The target is a Nif11-like leader peptide family natural product from Chlorobiaceae.

Target sequence: MSLDDARLFIDRVRSDDDFSTRLSQTETIENRLRIARVEGFEFTIEEFENALVYYGGELMNPRLARLIHSDTG

Starting minibinder: MSEASRRERELERELDERLERFKALFERAARLIEKLPEEERESLLEDLAPDVIAYLGIMAALAGPESVERFAREVFEKYPELGEEVIRELQ

The two are predicted to dock like this:
């Protein structure tokens, strides 16, 4: 389980339409996590959230990122 | 109730709680954007729409499409300009 696996999962979802479609057709979070594990990505919900935040920081407009971080809260 | 059902409900609860944190971030960002001069605001919304689309797609991969559709509707209802730009980008 790792943050790196969560980031790689995100990269795979972005780049592989068949993979993302298969996940969307799966009924449960547990089974979607299992599909990811079969493909080599093992992570927790917390690690997925952290990877998603990191993804936003890498791709989010710098002006918006500064606006968000400048407001404490 | 089976162990599988209890675990799925626990995972659903945890994911919902974390998606609410993302909604709060988007709402805070939208309020800050509203304070910008109109020219800067329009330019920033155009830059942000692809990021919003990417976030929604990634969330759907784990949370499922219904949860993400609900999330998107709640955000766009409060900040229609962002929703309009996202829809324009998808076309």
């Amino acid at each position: 389980m790792s943050l790196d696996d969560a980031r790689l999962f995100i990269d795979r979802v972005r780049s592989d339409d068949d993979f993302s479609t298969r996940l969307s057709q799966t009924e449960t979070i547990e089974n979607r996590l299992r599909i990811a594990r079969v493909e080599g990505f093992e992570f927790t919900i917390e690690e997925f959230e952290n990877a998603l935040v990191y993804y936003g920081g890498e791709l989010m407009n710098p002006r918006l990122a500064r606006l968000i971080h400048s407001d404490t809260g | 109730m089976s162990e599988a059902s209890r675990r799925e409900r626990e995972l659903e609860r945890e994911l919902d709680e974390r998606l609410e944190r993302f909604k709060a971030l988007f709402e805070r960002a939208a309020r800050l954007i509203e304070k910008l001069p109109e020219e800067e605001r329009e330019s920033l919304l155009e830059d942000l729409a692809p990021d919003v689309i990417a976030y929604l797609g990634i969330m759907a991969a784990l949370a499922g499409p219904e949860s993400v559709e609900r999330f998107a509707r709640e955000v766009f209802e409060k900040y229609p300009e962002l929703g309009e730009e996202v829809i324009r980008e998808l076309q």

Binding was never measured, and all structures and effects described here come from computational prediction.

Round 1 makes the binder replacement Ala63→Gly, which is predicted to be neutral. This loop position goes from grazing target Arg32 to forming a backbone hydrogen bond with it, while binder Tyr55 loses one to the backbone of target Leu52. The starting design remains the reference, the best design so far and the basis for each comparison.

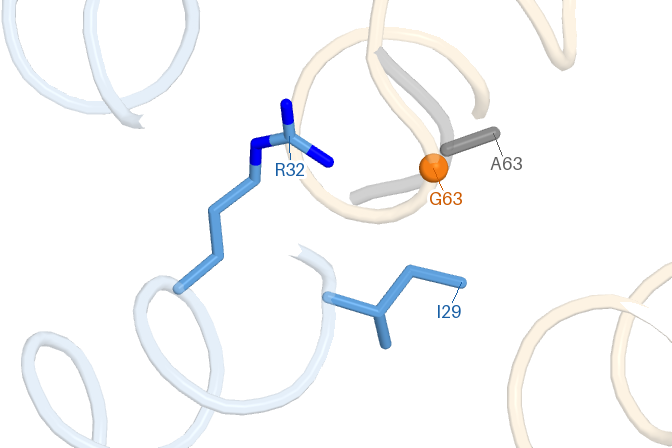
Ala63→Gly near target Ile29 and Arg32, with the old side chain in gray, the new one in orange and target residues in blue. Each close-up shows one of several predicted models, with close polar atoms joined by dashes; some don't hold up in repeat predictions, and the text doesn't count them.

In round 2, Arg28→Tyr in the binder's first helix is predicted to be beneficial. Arginine only skims target Ile68 and Asp71, whereas tyrosine rests against Ile68 and hydrogen-bonds to Asp71. A ring with a polar tip probably suits this mixed surface. The variant becomes the reference.

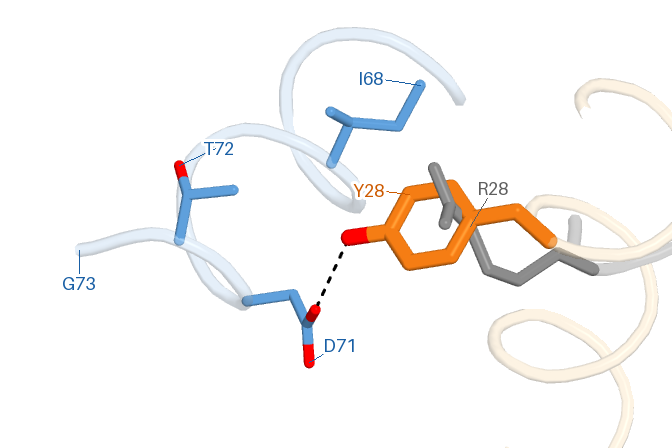
Arg28→Tyr with target Ile68, Asp71, Thr72 and Gly73.

Round 3 introduces Glu8→Met, with a strongly deleterious predicted effect. Glu8, early in the first helix, lies against target Thr28 and Ile29 and hydrogen-bonds to the backbone of Ile29 and Glu30. Its carboxylate probably caps the start of a target helix, despite the like charge of Glu30. Methionine cannot do this, and the variant has no reliably modelled binding mode. Glu8 stays.

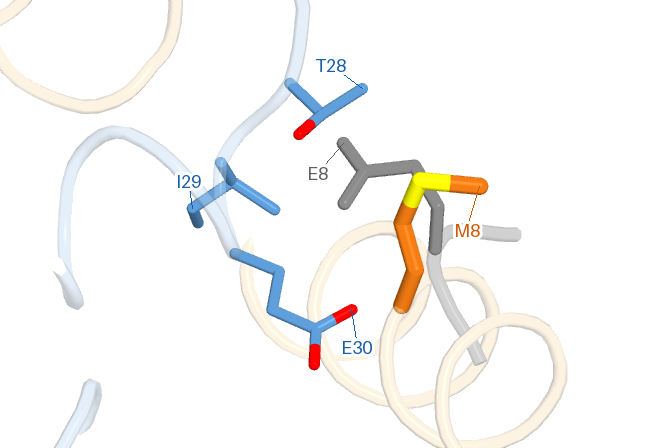
Glu8→Met beside target Thr28, Ile29 and Glu30.

Round 4 combines Glu8→Met, Tyr55→Arg and Ala61→Gly, and is also predicted to be strongly deleterious. In the reference, the binder's second helix sets Tyr55 against target Leu52 and Gly56, and Ala61 against target Val13. The variant again cannot be placed with confidence and is discarded. Since Glu8→Met alone has this effect, the other replacements cannot be judged.

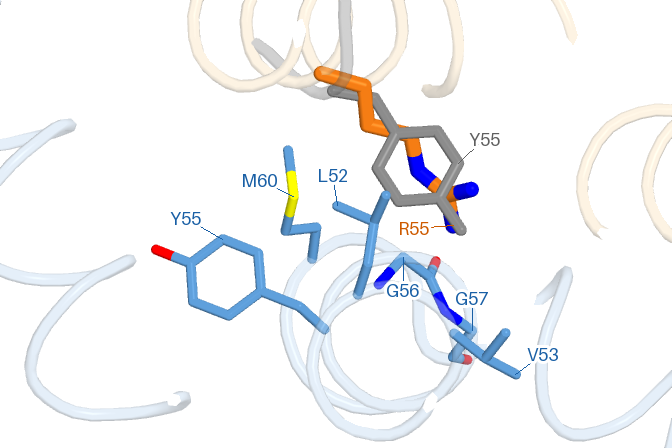
Tyr55→Arg among target Leu52, Val53, Tyr55, Gly56, Gly57 and Met60.

Leu48→Phe, in round 5, is predicted to be neutral. Leucine in the second helix contacts target Asn61 and Leu64, and phenylalanine keeps only Leu64. Either hydrophobic side chain appears able to cover that residue, and the reference is unchanged.

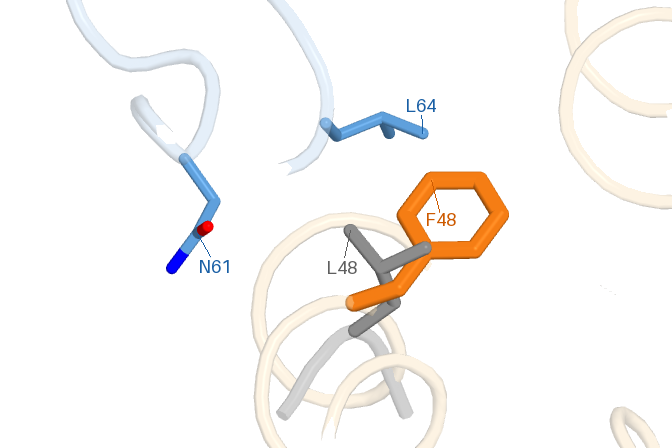
Leu48→Phe next to target Asn61 and Leu64.

For Asp47→Thr in round 6, the prediction is strongly deleterious. Aspartate sits at the fringe of target Asn61 and Arg63. Threonine makes closer contact with Arg63, but binder Arg18 loses a salt bridge to target Glu49, and binder Tyr28 and Leu32 lose packing with target Ile68 and Asp71, respectively. A negative charge near Arg63 may help hold the helices in position. Asp47 is retained.

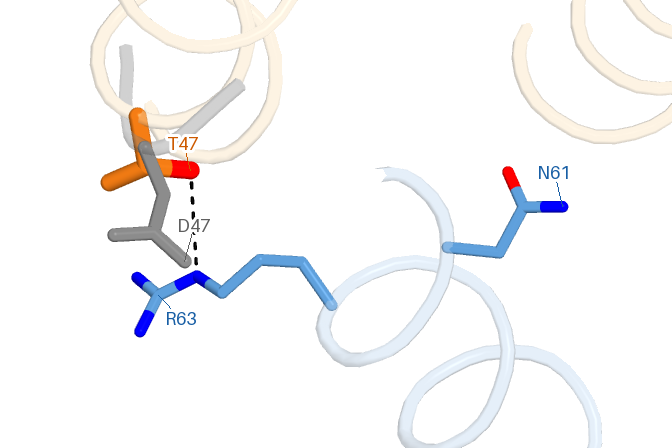
Asp47→Thr beside target Asn61 and Arg63.

Round 7 tests Arg18→Ala, which is predicted to be beneficial. Arginine in the first helix forms salt bridges with target Glu46 and Glu49, while alanine merely touches Glu49. The contacts do not explain the gain, although exposed salt bridges often repay little of the cost of immobilizing a long side chain. Ala18 enters the reference.

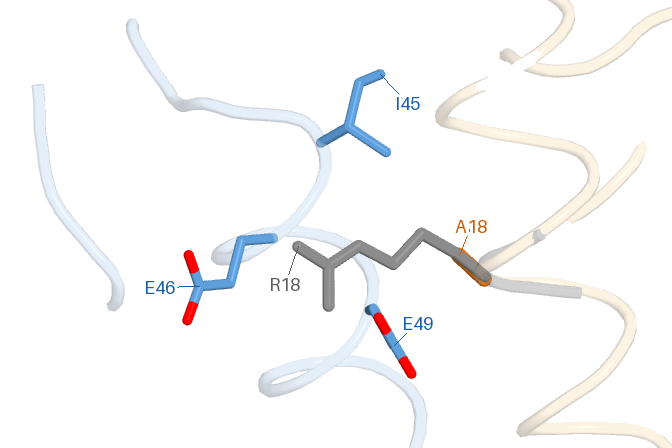
Arg18→Ala facing target Ile45, Glu46 and Glu49.

In round 8, Leu11→Met has a neutral predicted effect. Methionine preserves the first helix's contacts with target Ile29, Glu30 and Ile45 but gives up Leu33. Its similar size and hydrophobicity probably make it an adequate substitute. The reference keeps leucine.

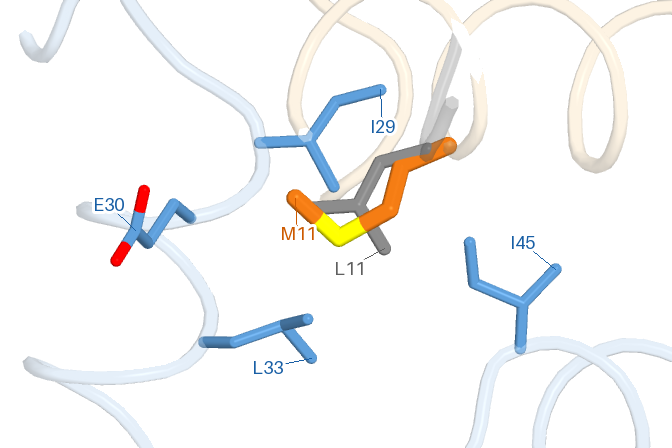
Leu11→Met among target Ile29, Glu30, Leu33 and Ile45.

Round 9 brings together Pro50→Glu, Ala54→Phe and Phe71→Val, and the combination is predicted to be beneficial. None of the old residues contacts the target consistently. Phe54 now reaches from the second helix to target Arg14, Leu52, Tyr55 and Met60, Glu50 brushes target Asn61, and Val71 in the third helix stays out of the interface. The added aromatic packing could help, as could removing a helical proline, but their contributions are not separated. All three are carried forward.

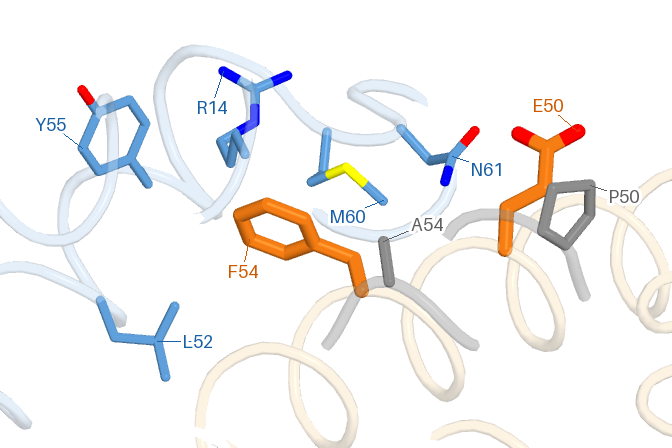
Ala54→Phe and Pro50→Glu with target Arg14, Leu52, Tyr55, Met60 and Asn61.

Glu14→Met, Arg21→Gln and Ala61→Asp, applied together in round 10, are predicted to be strongly deleterious. Met14 maintains contact with target Ile45, and Gln21 reduces a salt bridge with target Glu49 to a hydrogen bond. Asp61 leaves target Val13, contacts Leu23 and hydrogen-bonds to Ser20 and, through the backbone, Arg32. Binder Leu62 also loses target Phe9. A charge in this largely hydrophobic pocket may be costly, though no replacement is isolated. The set is dropped.

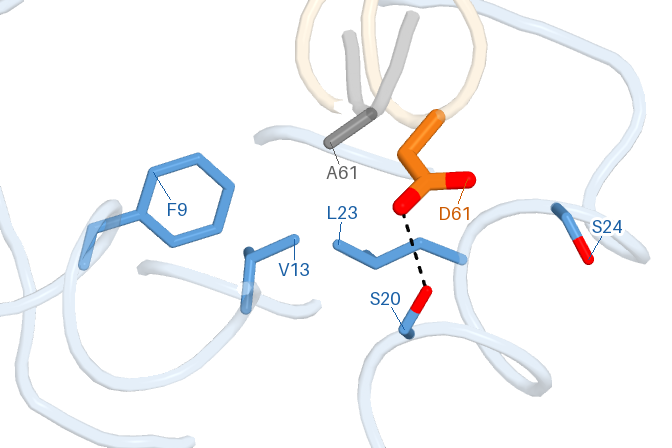
Ala61→Asp near target Phe9, Val13, Ser20, Leu23 and Ser24.

Round 11, Gly64→Pro, is predicted to be neutral. The loop glycine is only marginally in contact with target Arg32, whereas proline leans on target Ile29, and binder Ala60 and Ala61 gain backbone hydrogen bonds to Arg32. These additions bring no evident advantage, and the reference stands.

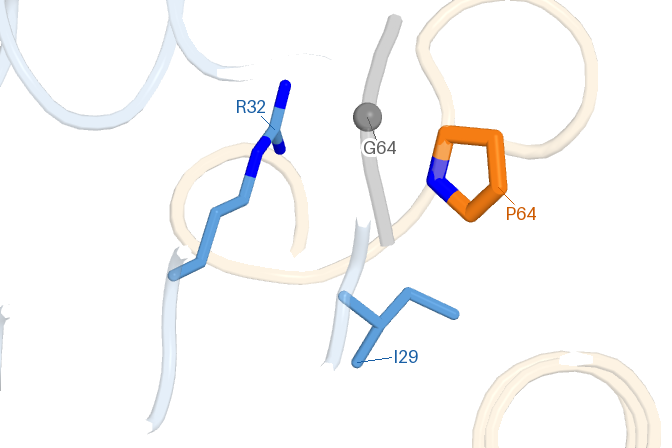
Gly64→Pro near target Ile29 and Arg32.

The prediction for Glu66→Lys in round 12 is likewise neutral. Neither side chain makes lasting contact with the target from this third-helix position, which probably explains why the charge reversal is tolerated. It is not adopted.

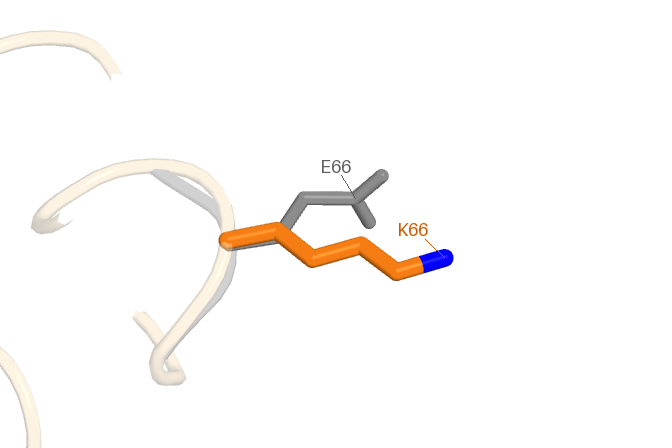
Glu66→Lys, with no target residue close enough to be drawn.

Round 13 joins Ala29→Val, Glu46→Arg and Gly64→Asn, with a beneficial predicted result. Alanine in the first helix scarcely reaches target Ile68, but valine meets both Leu64 and Ile68. Position 46 stays clear of the target, and position 64 exchanges a glancing contact with target Arg32 for one with Ile29. Better hydrophobic filling by valine is a plausible cause, though it is not tested alone. This design becomes the reference.

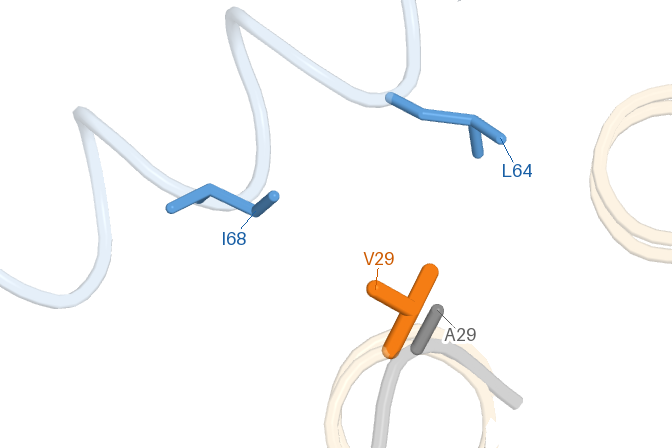
Ala29→Val against target Leu64 and Ile68.

In round 14, Leu48→Val, Asp51→Ser and Ile58→Phe, all in the second helix, are predicted to be strongly deleterious. Val48 still touches target Leu64, but binder Val29 no longer does. Ser51 lacks aspartate's hydrogen bond to the backbone of target Asn61 and largely withdraws from Met60. Phe58 keeps target Ile10, Arg14 and Leu52 while trading Phe48 for Val13. The lost hydrogen bond or the altered packing could be responsible, and none of the three is kept.

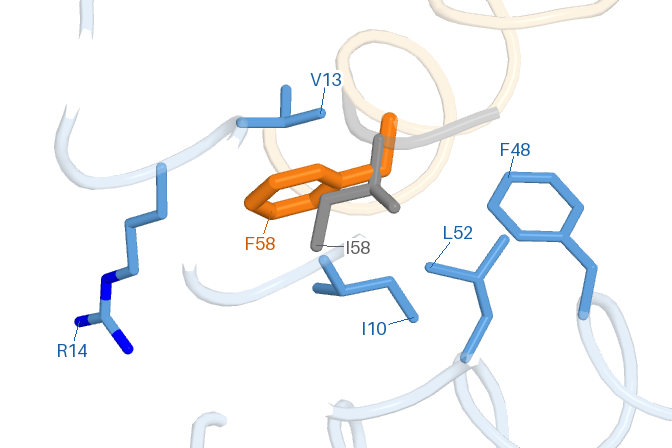
Ile58→Phe among target Ile10, Val13, Arg14, Phe48 and Leu52.

Round 15 comprises Leu15→Ile, Phe54→Tyr and Ala63→Gly, a set predicted to be deleterious. Of leucine's target partners, Ile15 retains Ile45 but loses Ile29 and Phe48. Tyr54 keeps target Arg14 and Tyr55 but loses Leu59, and Gly63 preserves the backbone hydrogen bond to target Arg32. Because Ala63→Gly was neutral in an earlier background, reduced packing at position 15 or 54 is the likelier cause. The reference is unchanged.

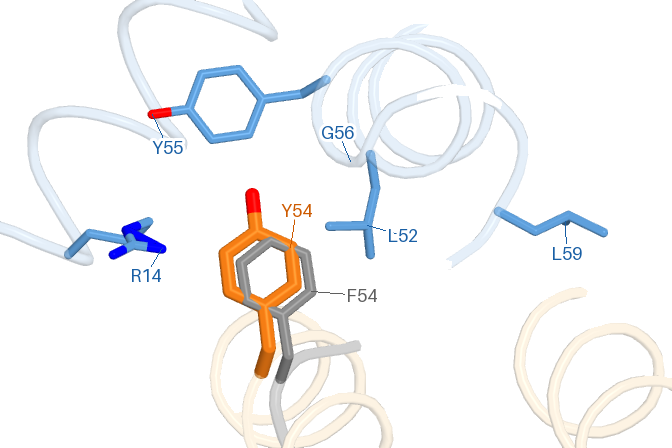
Phe54→Tyr with target Arg14, Leu52, Tyr55, Gly56 and Leu59.

For Glu8→Arg, Leu48→Val and Ala60→Thr in round 16, the predicted effect is strongly deleterious. Arg8 loses the hydrogen bonds to the target backbone and only grazes Thr28, and binder Arg7 loses its salt bridge with target Glu30. Val48 keeps target Leu64, which binder Val29 again loses, while Thr60 gains a backbone hydrogen bond to target Arg32. The result fits a capping role for Glu8, although Val48 may also contribute. The set is discarded.

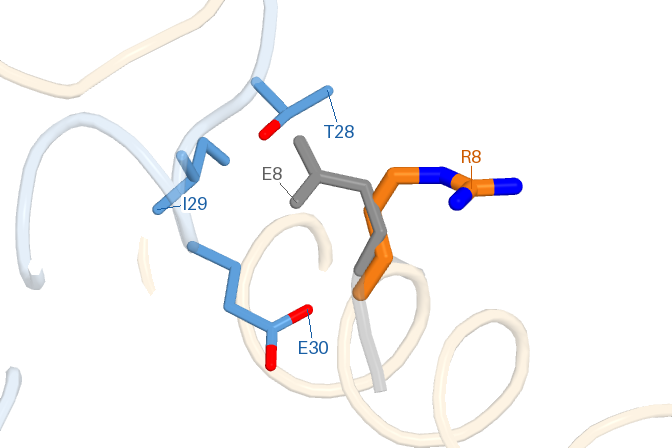
Glu8→Arg beside target Thr28, Ile29 and Glu30.

Arg21→Lys in round 17 is predicted to be neutral. Lysine maintains the first helix's salt bridge with target Glu49 and also lies against that residue, suggesting that either positive side chain serves. Arginine remains in the reference.

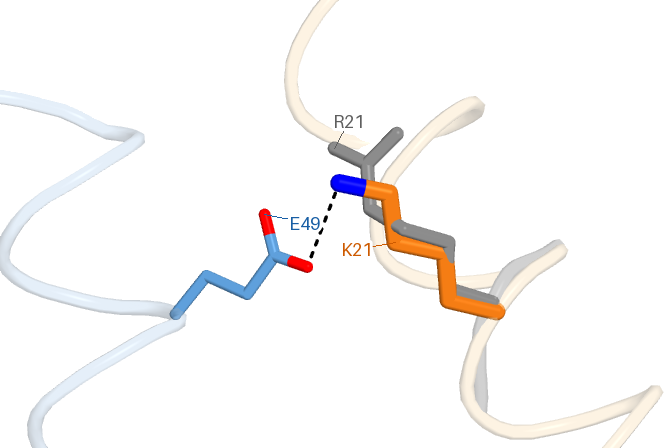
Arg21→Lys opposite target Glu49.

Round 18 makes Ala61→Val, with a neutral predicted outcome. Valine keeps alanine's contacts with target Phe9 and Val13 and adds Leu23. The pocket seems to accept a somewhat larger nonpolar group without rewarding it, so alanine stays.

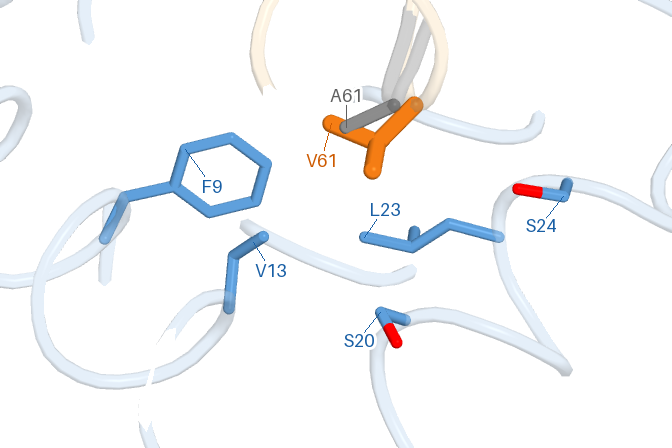
Ala61→Val near target Phe9, Val13, Ser20, Leu23 and Ser24.

The best design overall comes from round 13 and carries Arg18→Ala, Arg28→Tyr, Ala29→Val, Glu46→Arg, Pro50→Glu, Ala54→Phe, Gly64→Asn and Phe71→Val. It is predicted to be far better than the starting design, and its interface is modelled with confidence.

Final minibinder: MSEASRRERELERELDEALERFKALFEYVARLIEKLPEEERESLLRDLAEDVIFYLGIMAALANPESVERVAREVFEKYPELGEEVIRELQ

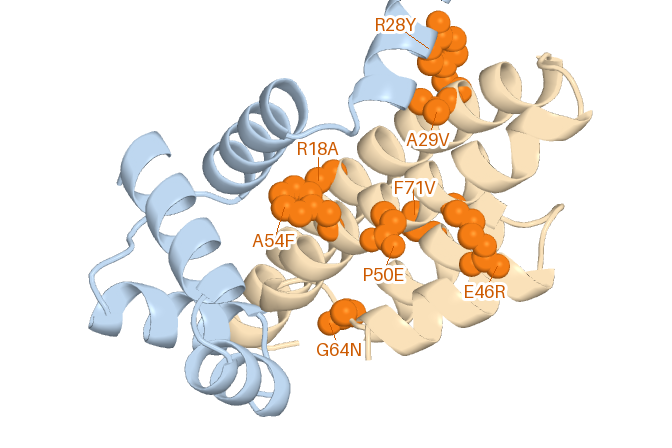
The final complex, with the target in pale blue, the binder in pale orange and side chains that differ from the start as orange spheres.

The predictions favor a binder that lays two helices across the target's hydrophobic surface. Binder Leu11, Leu15, Ile58, Met59 and Leu62 together cover target Ile10, Ile29, Leu33, Ile45, Phe48 and Leu52, with aromatic Phe54 and Tyr55 extending the contact to Leu59 and Met60. Position 61 suits a small nonpolar side chain against target Phe9 and Val13. Toward the target's C-terminus, the favored arrangement has binder Val29 and leucine or phenylalanine at 48 on Leu64, and Tyr28 spanning Ile68 and Asp71.

Among the binder's polar residues, the clearest predicted preferences are for Glu8 at the backbone of target Ile29 and Glu30, and for Asp47, which forms a salt bridge with target Arg63 in the final design. Arginine or lysine at 21 pairs with target Glu49, whereas position 18 does better with alanine than with arginine. The predictions argue against replacing Glu8 or Asp47. More tentatively, since these changes appear only in combinations, they also disfavor a charge at 61, serine at 51, phenylalanine at 58, tyrosine at 54, and β-branched side chains at 15 and 48.